The target is a heavy-metal-associated domain-containing protein from Candidatus Scalindua sp. The binder, an antibody Fv, sits against a site made of two helices, a loop and a strand.

Target sequence: MLKQKNITVEITGMSCASCAQKIESAIGNAEGVSESIVNFATRKATVTGSVSAEEIHKIIEDLSYSVVKDEALAVSEESSSPS

Starting Fv: VH: QVQLQESGPGLVKPSETLSLTCTVSGGSISESNYAWGWIRQPPGKGLEWIGSISYSRTTFYNPSLKSRVTISVDTSKNQFSLKMNSMTAADTAVYYCARGPGGYLSGGRPYPKPNIKYWGQGTLVTVSS VL: QSALTQPPSVSGAPGQRVAISCTGSSANDIAGMLIHWYQQLPRTAPKLLIYGDSRRASGVPDRFSGSQSGTSASLVITGLQPEDEADYFCQSLDYSLNALVFGTGTKVTVL

Modelled complex:
Amino acid sequence: MLKQKNITVEITGMSCASCAQKIESAIGNAEGVSESIVNFATRKATVTGSVSAEEIHKIIEDLSYSVVKDEALAVSEESSSPS
Amino acid sequence: QVQLQESGPGLVKPSETLSLTCTVSGGSISESNYAWGWIRQPPGKGLEWIGSISYSRTTFYNPSLKSRVTISVDTSKNQFSLKMNSMTAADTAVYYCARGPGGYLSGGRPYPKPNIKYWGQGTLVTVSS
Amino acid sequence: QSALTQPPSVSGAPGQRVAISCTGSSANDIAGMLIHWYQQLPRTAPKLLIYGDSRRASGVPDRFSGSQSGTSASLVITGLQPEDEADYFCQSLDYSLNALVFGTGTKVTVL
């Protein structure tokens, strides 16, 4: 049995409800995700599954949105080559 | 590592029921986080998703086929199956079984995941009198 | 009928760039959708190529790339090679139908 986690991520750059639906689907599509909710009004993704926060961040960033991170705020949109 | 193999009749008469089975090896059909599905392809044409059943036994069906399709699991044989009633010539196709990720919930509603990574070899089913 | 439309065929010489579009029935049909791409070599099952609009599946060369503008998605093959001759299908989850839908398919011919 895989270990379940509950992860909440704050997202910036969402301008419309279809953006929230797209991000929700992208996260829900990932391996190990059992629940994905993206709330446009609160700008938060709530994710349940065996997926890491790092993978969730990458999914969001690959769609050209940003994630609010304590440490990563210093690096999130300033580098030409994120990994 | 996981391998999927379709089995069943290659010829079905009009109005009869198609019954196909997919045997899973190199993995367990009871393993969580997967969904087991069927896709078909008429000769020379495109792909049509038929439906799937998740590890939690939630079923998803293509609305255009839902009235005549049933997908089920037999855990004791490590197999899942497709039954499709009222076959016609338009149902002639290669039928693939597949494993993808299990569905996800959003607001309590289940959704199928689209990433279909593991496919069987396909089996041609011809509907002819 | 499919909700995702692709050109029936595209062609290019080895080394060239080809692009395959995937569109819905209206300008905003795919804005909330994620587009996935499959390659189907002759007489084989489809193979997942791109997922989540732009992420390459494991083992897929860098010359394959995907993108989406909200009204159209695109699969681009650069440095076209003979082994890229295949059928390509876009695919997504249709939220209103709660169903997986495939595009109409595009045959890529390498000249």
């Amino acid at each position: 049995m895989l270990k379940q986690k509950n992860i909440t991520v704050e997202i910036t750059g969402m301008s419309c409800a279809s953006c929230a639906q797209k991000i929700e689907s992208a996260i829900g599509n990932a391996e190990g995700v059992s629940e994905s909710i993206v709330n446009f009004a609160t700008r938060k993704a709530t994710v349940t599954g065996s997926v890491s926060a790092e993978e969730i961040h990458k999914i969001i960033e690959d769609l050209s949105y940003s994630v609010v991170k304590d440490e990563a705020l210093a690096v999130s949109e300033e580098s030409s080559s994120p990994s | 590592q996981v391998q999927l193999q379709e089995s069943g009749p290659g010829l079905v008469k009009p109005s009869e029921t198609l019954s196909l089975t997919c045997t899973v090896s190199g993995g367990s059909i009871s393993e969580s986080n997967y969904a087991w599905g069927w896709i078909r392809q008429p000769p020379g044409k495109g792909l049509e998703w038929i439906g799937s059943i998740s590890y939690s036994r939630t079923t998803f069906y293509n609305p255009s086929l839902k009235s005549r399709v049933t997908i089920s699991v037999d855990t004791s044989k490590n197999q899942f199956s497709l039954k499709m009633n009222s076959m016609t010539a338009a149902d002639t196709a290669v039928y693939y079984c597949a494993r993808g990720p299990g569905g996800y919930l959003s607001g309590g509603r289940p959704y199928p995941k689209p990433n279909i990574k593991y496919w069987g070899q396909g089996t041609l089913v011809t509907v002819s009198s | 009928q499919s909700a995702l439309t692709q050109p029936p065929s595209v062609s290019g010489a080895p080394g060239q760039r080809v692009a395959i579009s995937c569109t819905g029935s209206s300008a905003n049909d795919i804005a909330g959708m994620l587009i996935h791409w499959y390659q189907q070599l002759p007489r084989t099952a489809p193979k997942l190529l791109i997922y989540g609009d732009s992420r390459r599946a494991s083992g897929v060369p860098d010359r394959f790339s995907g993108s989406q503008s909200g009204t159209s998605a695109s699969l681009v093959i650069t440095g076209l090679q003979p082994e890229d001759e295949a059928d390509y299908f876009c695919q997504s989850l249709d939220y209103s139908l709660n169903a997986l839908v495939f595009g109409t398919g595009t045959k890529v011919t390498v000249l």

Antibody residues carry a VH or VL label and are numbered sequentially along each chain; unlabelled residues are the target's. Every structure and every verdict on binding here comes from computation, not measurement. Each step mutates the incumbent, the best design so far, and is compared with it.

## Step 1: VH 55 and 106

Problem: What does VH Tyr55→Phe/Ser106→Tyr do to the starting design?

Solution: It is expected to hurt, and the complex cannot be modelled reliably. VH Tyr55 has no consistent contact, whereas VH Ser106 in CDR-H3 hydrogen-bonds to Glu24 and the Ser36 backbone. A bulky ring probably cannot reproduce those short links. The starting design stays.

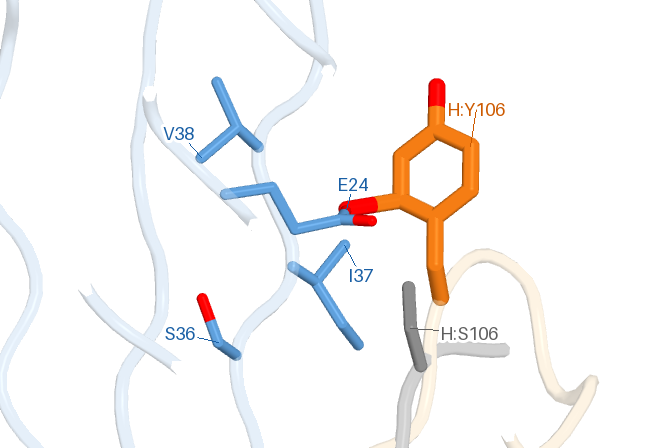
VH Ser106→Tyr near Glu24 and Ser36, with the old side chain gray, the new one orange and target residues blue. Throughout, dashed lines are the polar contacts of just the one model drawn; the text goes by what most predictions agree on, which may be fewer bonds.

## Step 2: VH 55 and VL 55

Problem: How does VH Tyr55→Thr/VL Arg55→Lys compare?

Solution: Predicted binding is essentially unchanged, so neither mutation is kept. VH 55 remains out of steady contact. In CDR-L2, VL Arg55 forms salt bridges with Glu55 and Asp62; lysine retains only the Asp62 bridge, which may be enough.

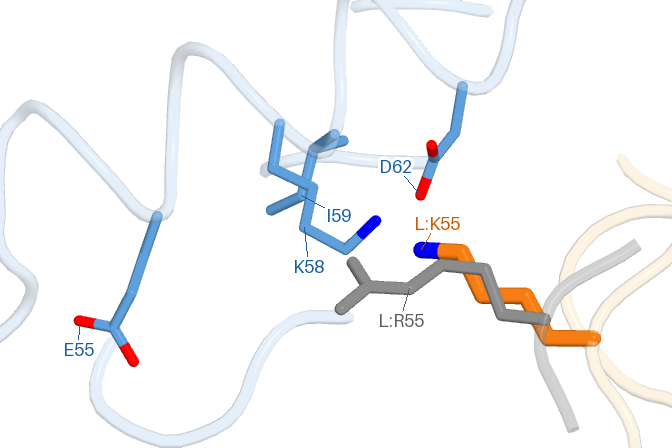
VL Arg55→Lys beside Glu55, Lys58 and Asp62.

## Step 3: VH 101 and 114

Problem: What follows from VH Pro101→Asn/Pro114→Ser, both in CDR-H3?

Solution: The variant is predicted to bind much more tightly and becomes the incumbent. VH Pro114 only rests against Asn29, but serine hydrogen-bonds to it through both backbone and side chain. Proline has neither an amide hydrogen nor a hydroxyl to offer. VH 101 gains contact with Glu31, and VL Leu34 shifts from Lys22 to Asn29. This step alone cannot divide the credit.

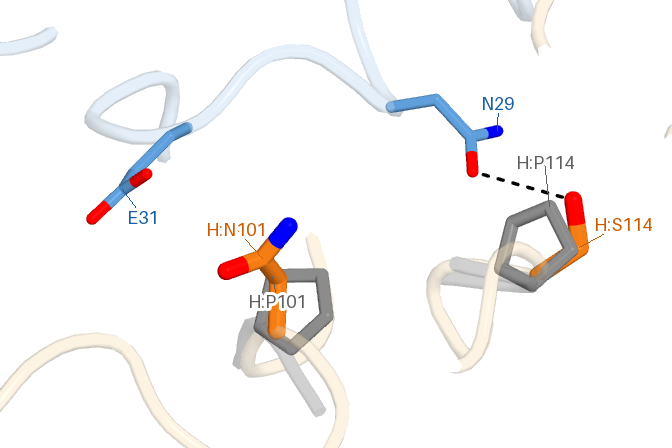
VH Pro101→Asn/Pro114→Ser with Asn29 and Glu31.

## Step 4: VH 101 and VL 53

Problem: What is the effect of VH Asn101→His/VL Asp53→Tyr?

Solution: Predicted binding is sharply reduced, with no dependable pose. VL Asp53 forms a salt bridge with Lys22 that neutral tyrosine cannot make. Histidine may also fit poorly where VH Asn101 meets Glu31. Both are discarded.

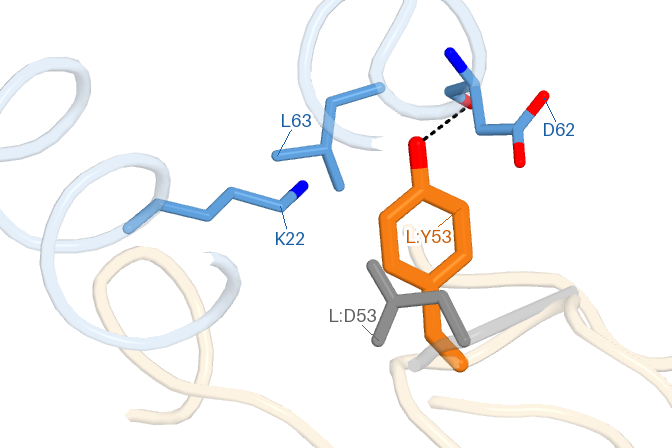
VL Asp53→Tyr near Lys22, Asp62 and Leu63.

## Step 5: VL 31 and 34

Problem: How does CDR-L1 respond to VL Ala31→Val/Leu34→Tyr?

Solution: The pair is computed to be strongly unfavorable and is dropped. VL Ala31 grazes Ser18 and Lys22, while VL Leu34 nestles against Ala26 and Asn29. Larger side chains may crowd this helix, though the variant's placement is too uncertain to show it.

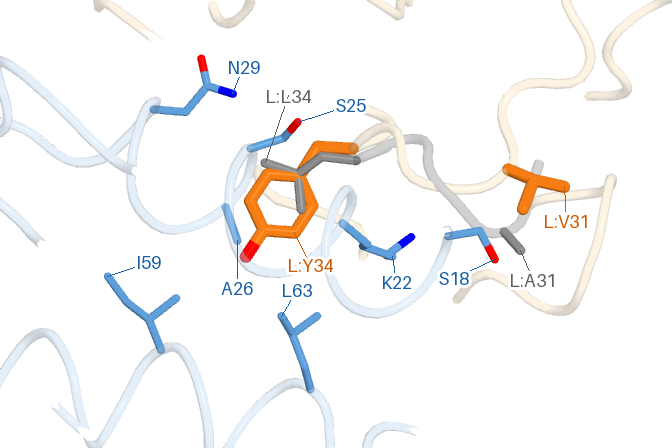
VL Ala31→Val/Leu34→Tyr near Ser18, Lys22, Ala26 and Asn29.

## Step 6: VH 101 and 104

Problem: What happens with VH Asn101→Asp/Tyr104→Asn?

Solution: The variant is predicted to bind far more weakly, and the incumbent holds. The VH Tyr104 ring lies over Gly28 and Ser34, whereas asparagine only brushes Val33. Neighboring VH Leu105 loses its backbone hydrogen bonds to Ser34 and Ser36, suggesting that the ring braces the loop. VH Asp101 loses the Glu31 contact, perhaps through charge repulsion.

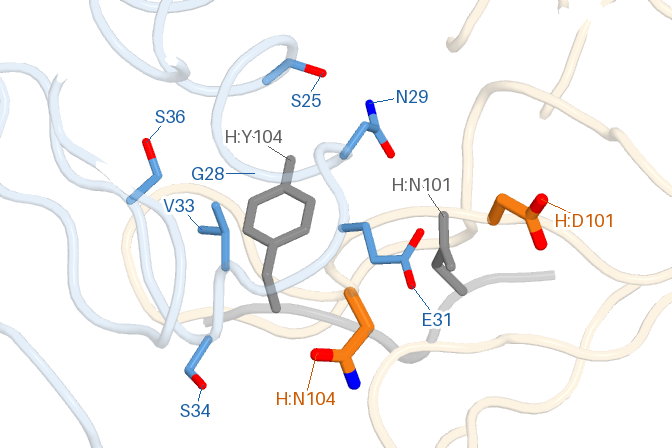
VH Asn101→Asp/Tyr104→Asn around Gly28, Glu31, Val33 and Ser34.

## Step 7: VH 114

Problem: What does VH Ser114→Arg do alone?

Solution: It is expected to hurt badly and is not kept. Serine hydrogen-bonds to Asn29 at close range, while the arginine variant yields no trustworthy complex. Arginine is also a hydrogen-bond donor, so its size or charge is the likelier obstacle.

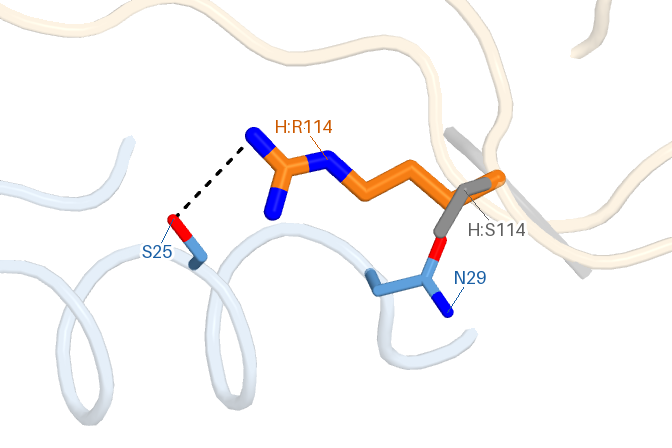
VH Ser114→Arg beside Ser25 and Asn29.

## Step 8: VH 106 and VL 52

Problem: How does VH Ser106→Asp/VL Gly52→Leu fare?

Solution: Predicted binding is greatly reduced, and the docking becomes uncertain. Aspartate would replace the hydroxyl that bonds to Glu24 with a like charge. Leucine adds bulk where VL Gly52 skims Leu63. Either could be responsible, and neither is retained.

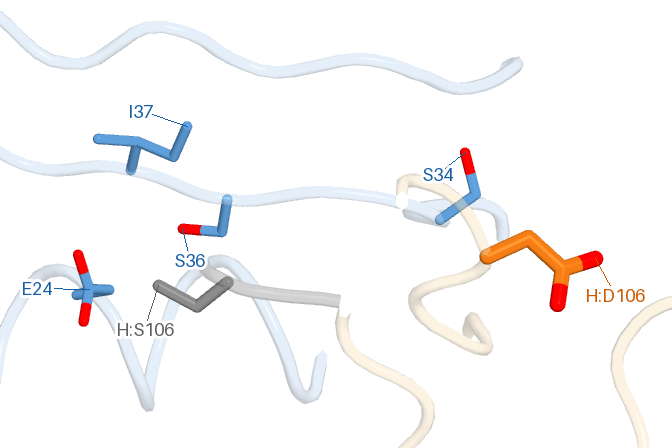
VH Ser106→Asp, laid onto the earlier design's pose, near Glu24 and Ser36.

## Step 9: VH 105 and 114

Problem: What comes of VH Leu105→Asn/Ser114→Tyr?

Solution: The combination is computed to be very unfavorable, leaving no credible pose and the same incumbent. VH Leu105 leans on Glu35, but its hydrogen bonds use backbone atoms that asparagine also has. Suspicion falls more on tyrosine, another large replacement for the serine facing Asn29.

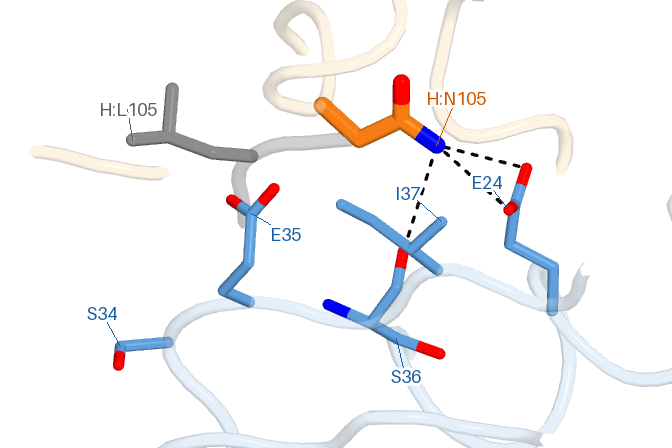
VH Leu105→Asn along Ser34, Glu35 and Ser36.

## Step 10: VH 105

Problem: What does VH Leu105→Arg do alone?

Solution: Predicted binding is improved, and arginine is carried forward. The backbone bonds to Ser34 and Ser36 persist, while close contact with Glu35 disappears. A positive charge may suit this acidic neighborhood, but no salt bridge appears, so the contacts do not explain the gain.

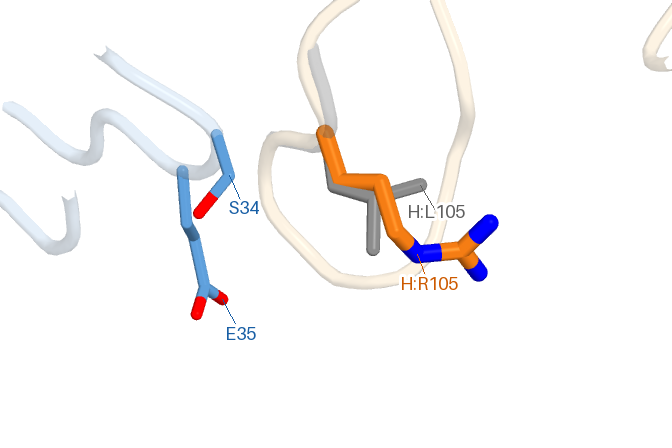
VH Leu105→Arg beside Ser34 and Glu35.

## Step 11: VH 101 and 105

Problem: Where does the double reversion VH Asn101→Pro/Arg105→Leu lead?

Solution: It is expected to hurt and is set aside. Leucine regains Glu35, but VH Tyr104 slips off Ser34, and VH 101 loses its faint touch on Glu31. The result agrees with step 10 without establishing a separate role for VH Asn101.

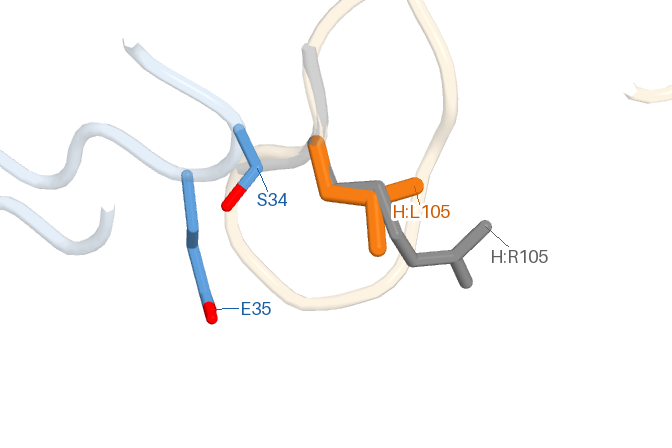
VH Arg105→Leu beside Ser34 and Glu35.

## Step 12: VH 115 and VL 57

Problem: What is the verdict on VH Asn115→Arg/VL Ala57→Pro?

Solution: The pair is expected to help, and both join the incumbent. VH 115 just reaches Asn29 before and after, and VL 57 makes no lasting contact. Added charge or a stiffer CDR-L2 might contribute, but the contacts offer no explanation.

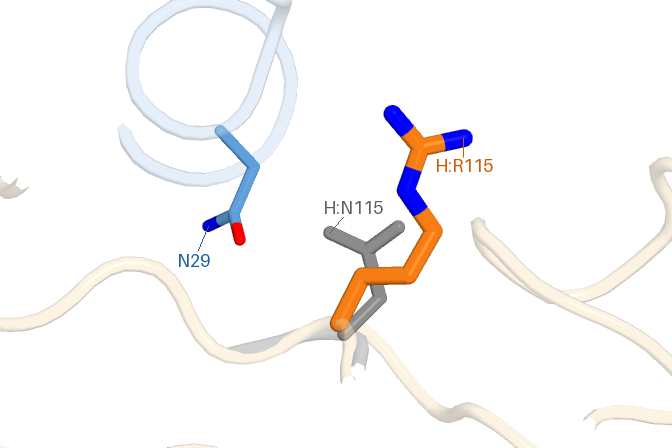
VH Asn115→Arg near Asn29.

## Step 13: VH 113 and VL 55

Problem: How does VH Lys113→Ser/VL Arg55→Tyr perform?

Solution: It is predicted to bind more weakly, so the incumbent remains. VH Lys113 hydrogen-bonds to the backbone of Gly28, Ala30 and Val33, where carbonyls at a helix end suit its charged tip. The shorter serine bonds to Asn29 instead. VL Tyr55 forfeits the Glu55 and Asp62 salt bridges. New bonds to Asn29 from VH Asn101 and VH Arg115 apparently do not compensate.

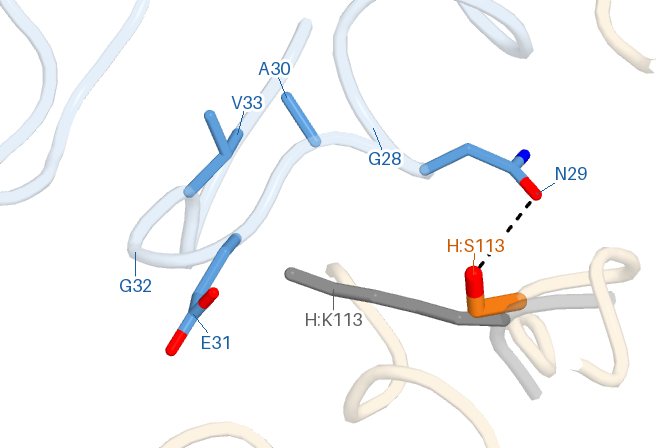
VH Lys113→Ser among Gly28, Asn29, Ala30 and Val33.

## Step 14: VH 114

Problem: What does the single reversion VH Ser114→Pro do?

Solution: Predicted binding is reduced by a wide margin, and serine stays. Proline touches Asn29 without hydrogen-bonding to it, and VL Leu34 loses its own Asn29 contact. This isolates the serine's value and suggests it supplies much of the gain in step 3.

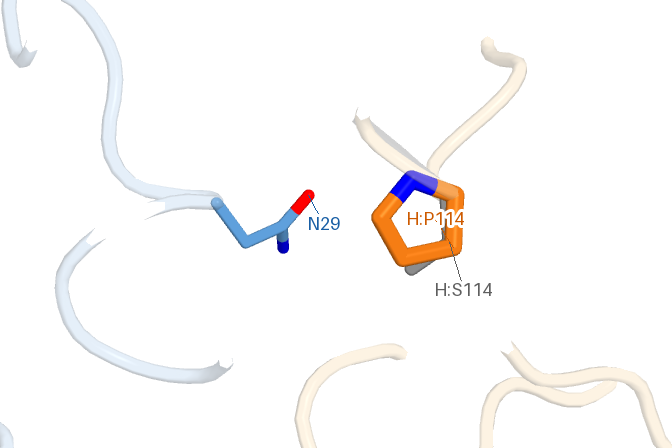
VH Ser114→Pro against Asn29.

## Step 15: VH 103 and VL 32

Problem: What results from VH Gly103→Tyr/VL Gly32→Lys?

Solution: The pair is computed to be favorable and is adopted. In CDR-L1, VL Lys32 lies against Ser18 and Gln21, which glycine scarcely reaches. VH 103 only grazes Val33 either way. The added helix contact may outweigh lost packing by VH Tyr104 on Ser34 and VH Lys113 on Gly28, though neither mutation is tested alone.

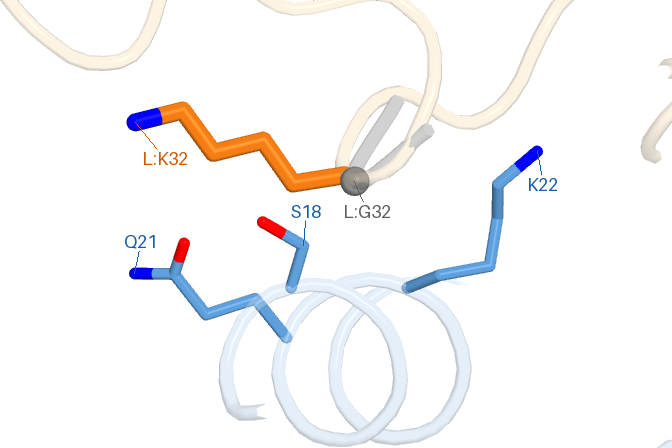
VL Gly32→Lys with Ser18, Gln21 and Lys22.

## Step 16: VH 33 and 103

Problem: What about VH Asn33→Glu/Tyr103→Trp?

Solution: Predicted binding is about the same, and neither is kept. VH 33 in CDR-H1 trades a glancing contact with Leu2 for one with Glu31, and tryptophan reaches Val33 as lightly as tyrosine does. Both positions appear peripheral.

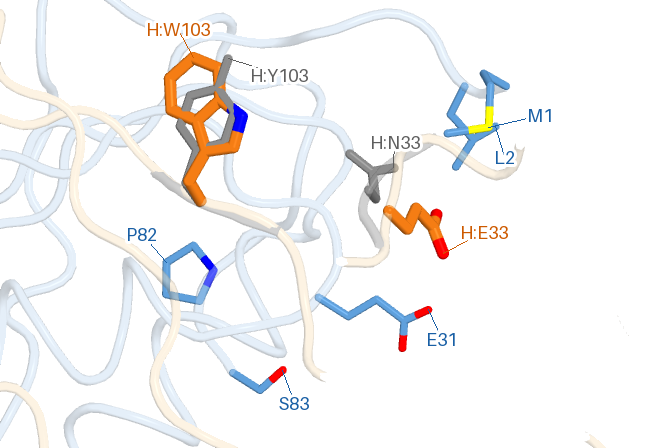
VH Asn33→Glu/Tyr103→Trp near Leu2 and Glu31.

## The resulting design

The best design comes from step 15. It carries VH Pro101→Asn/Gly103→Tyr/Leu105→Arg/Pro114→Ser/Asn115→Arg and VL Gly32→Lys/Ala57→Pro. Its interface is modelled with confidence, and it is predicted to bind far more tightly than the start.

Final Fv: VH: QVQLQESGPGLVKPSETLSLTCTVSGGSISESNYAWGWIRQPPGKGLEWIGSISYSRTTFYNPSLKSRVTISVDTSKNQFSLKMNSMTAADTAVYYCARGNGYYRSGGRPYPKSRIKYWGQGTLVTVSS VL: QSALTQPPSVSGAPGQRVAISCTGSSANDIAKMLIHWYQQLPRTAPKLLIYGDSRRPSGVPDRFSGSQSGTSASLVITGLQPEDEADYFCQSLDYSLNALVFGTGTKVTVL

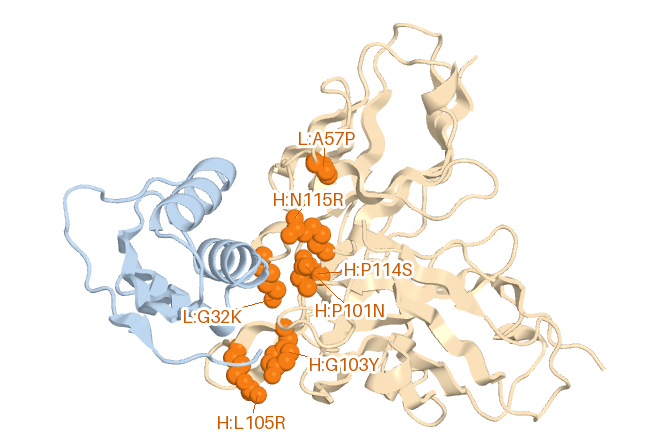
The whole final complex, with the target pale blue, the binder pale orange and side chains that differ from the start as orange spheres.

## What this target wants

The predictions favor a CDR-H3 rich in close hydrogen bonds. The clearest preference is serine at VH 114, facing Asn29; proline and arginine are each strongly disfavored there. At VH 105, the backbone pairs with Ser34 and Ser36, and arginine is preferred to leucine. Evidence from paired mutations also supports a ring at VH 104 over Gly28, a small hydroxyl at VH 106 for Glu24, and lysine at VH 113 for the backbone of Gly28, Ala30 and Val33.

On VL, the predictions favor an acid at 53 for Lys22, a positive charge at 55 for Asp62, leucine at 34 against Ser25, Ala26 and Asn29, and possibly lysine at 32 against Ser18 and Gln21. These preferences also rest on paired mutations.

The changes they suggest avoiding are extra bulk at VH 106, VH 114 or VL 34, acids placed near Glu24 or at VH 101 beside Glu31, and removal of the CDR-L2 charges.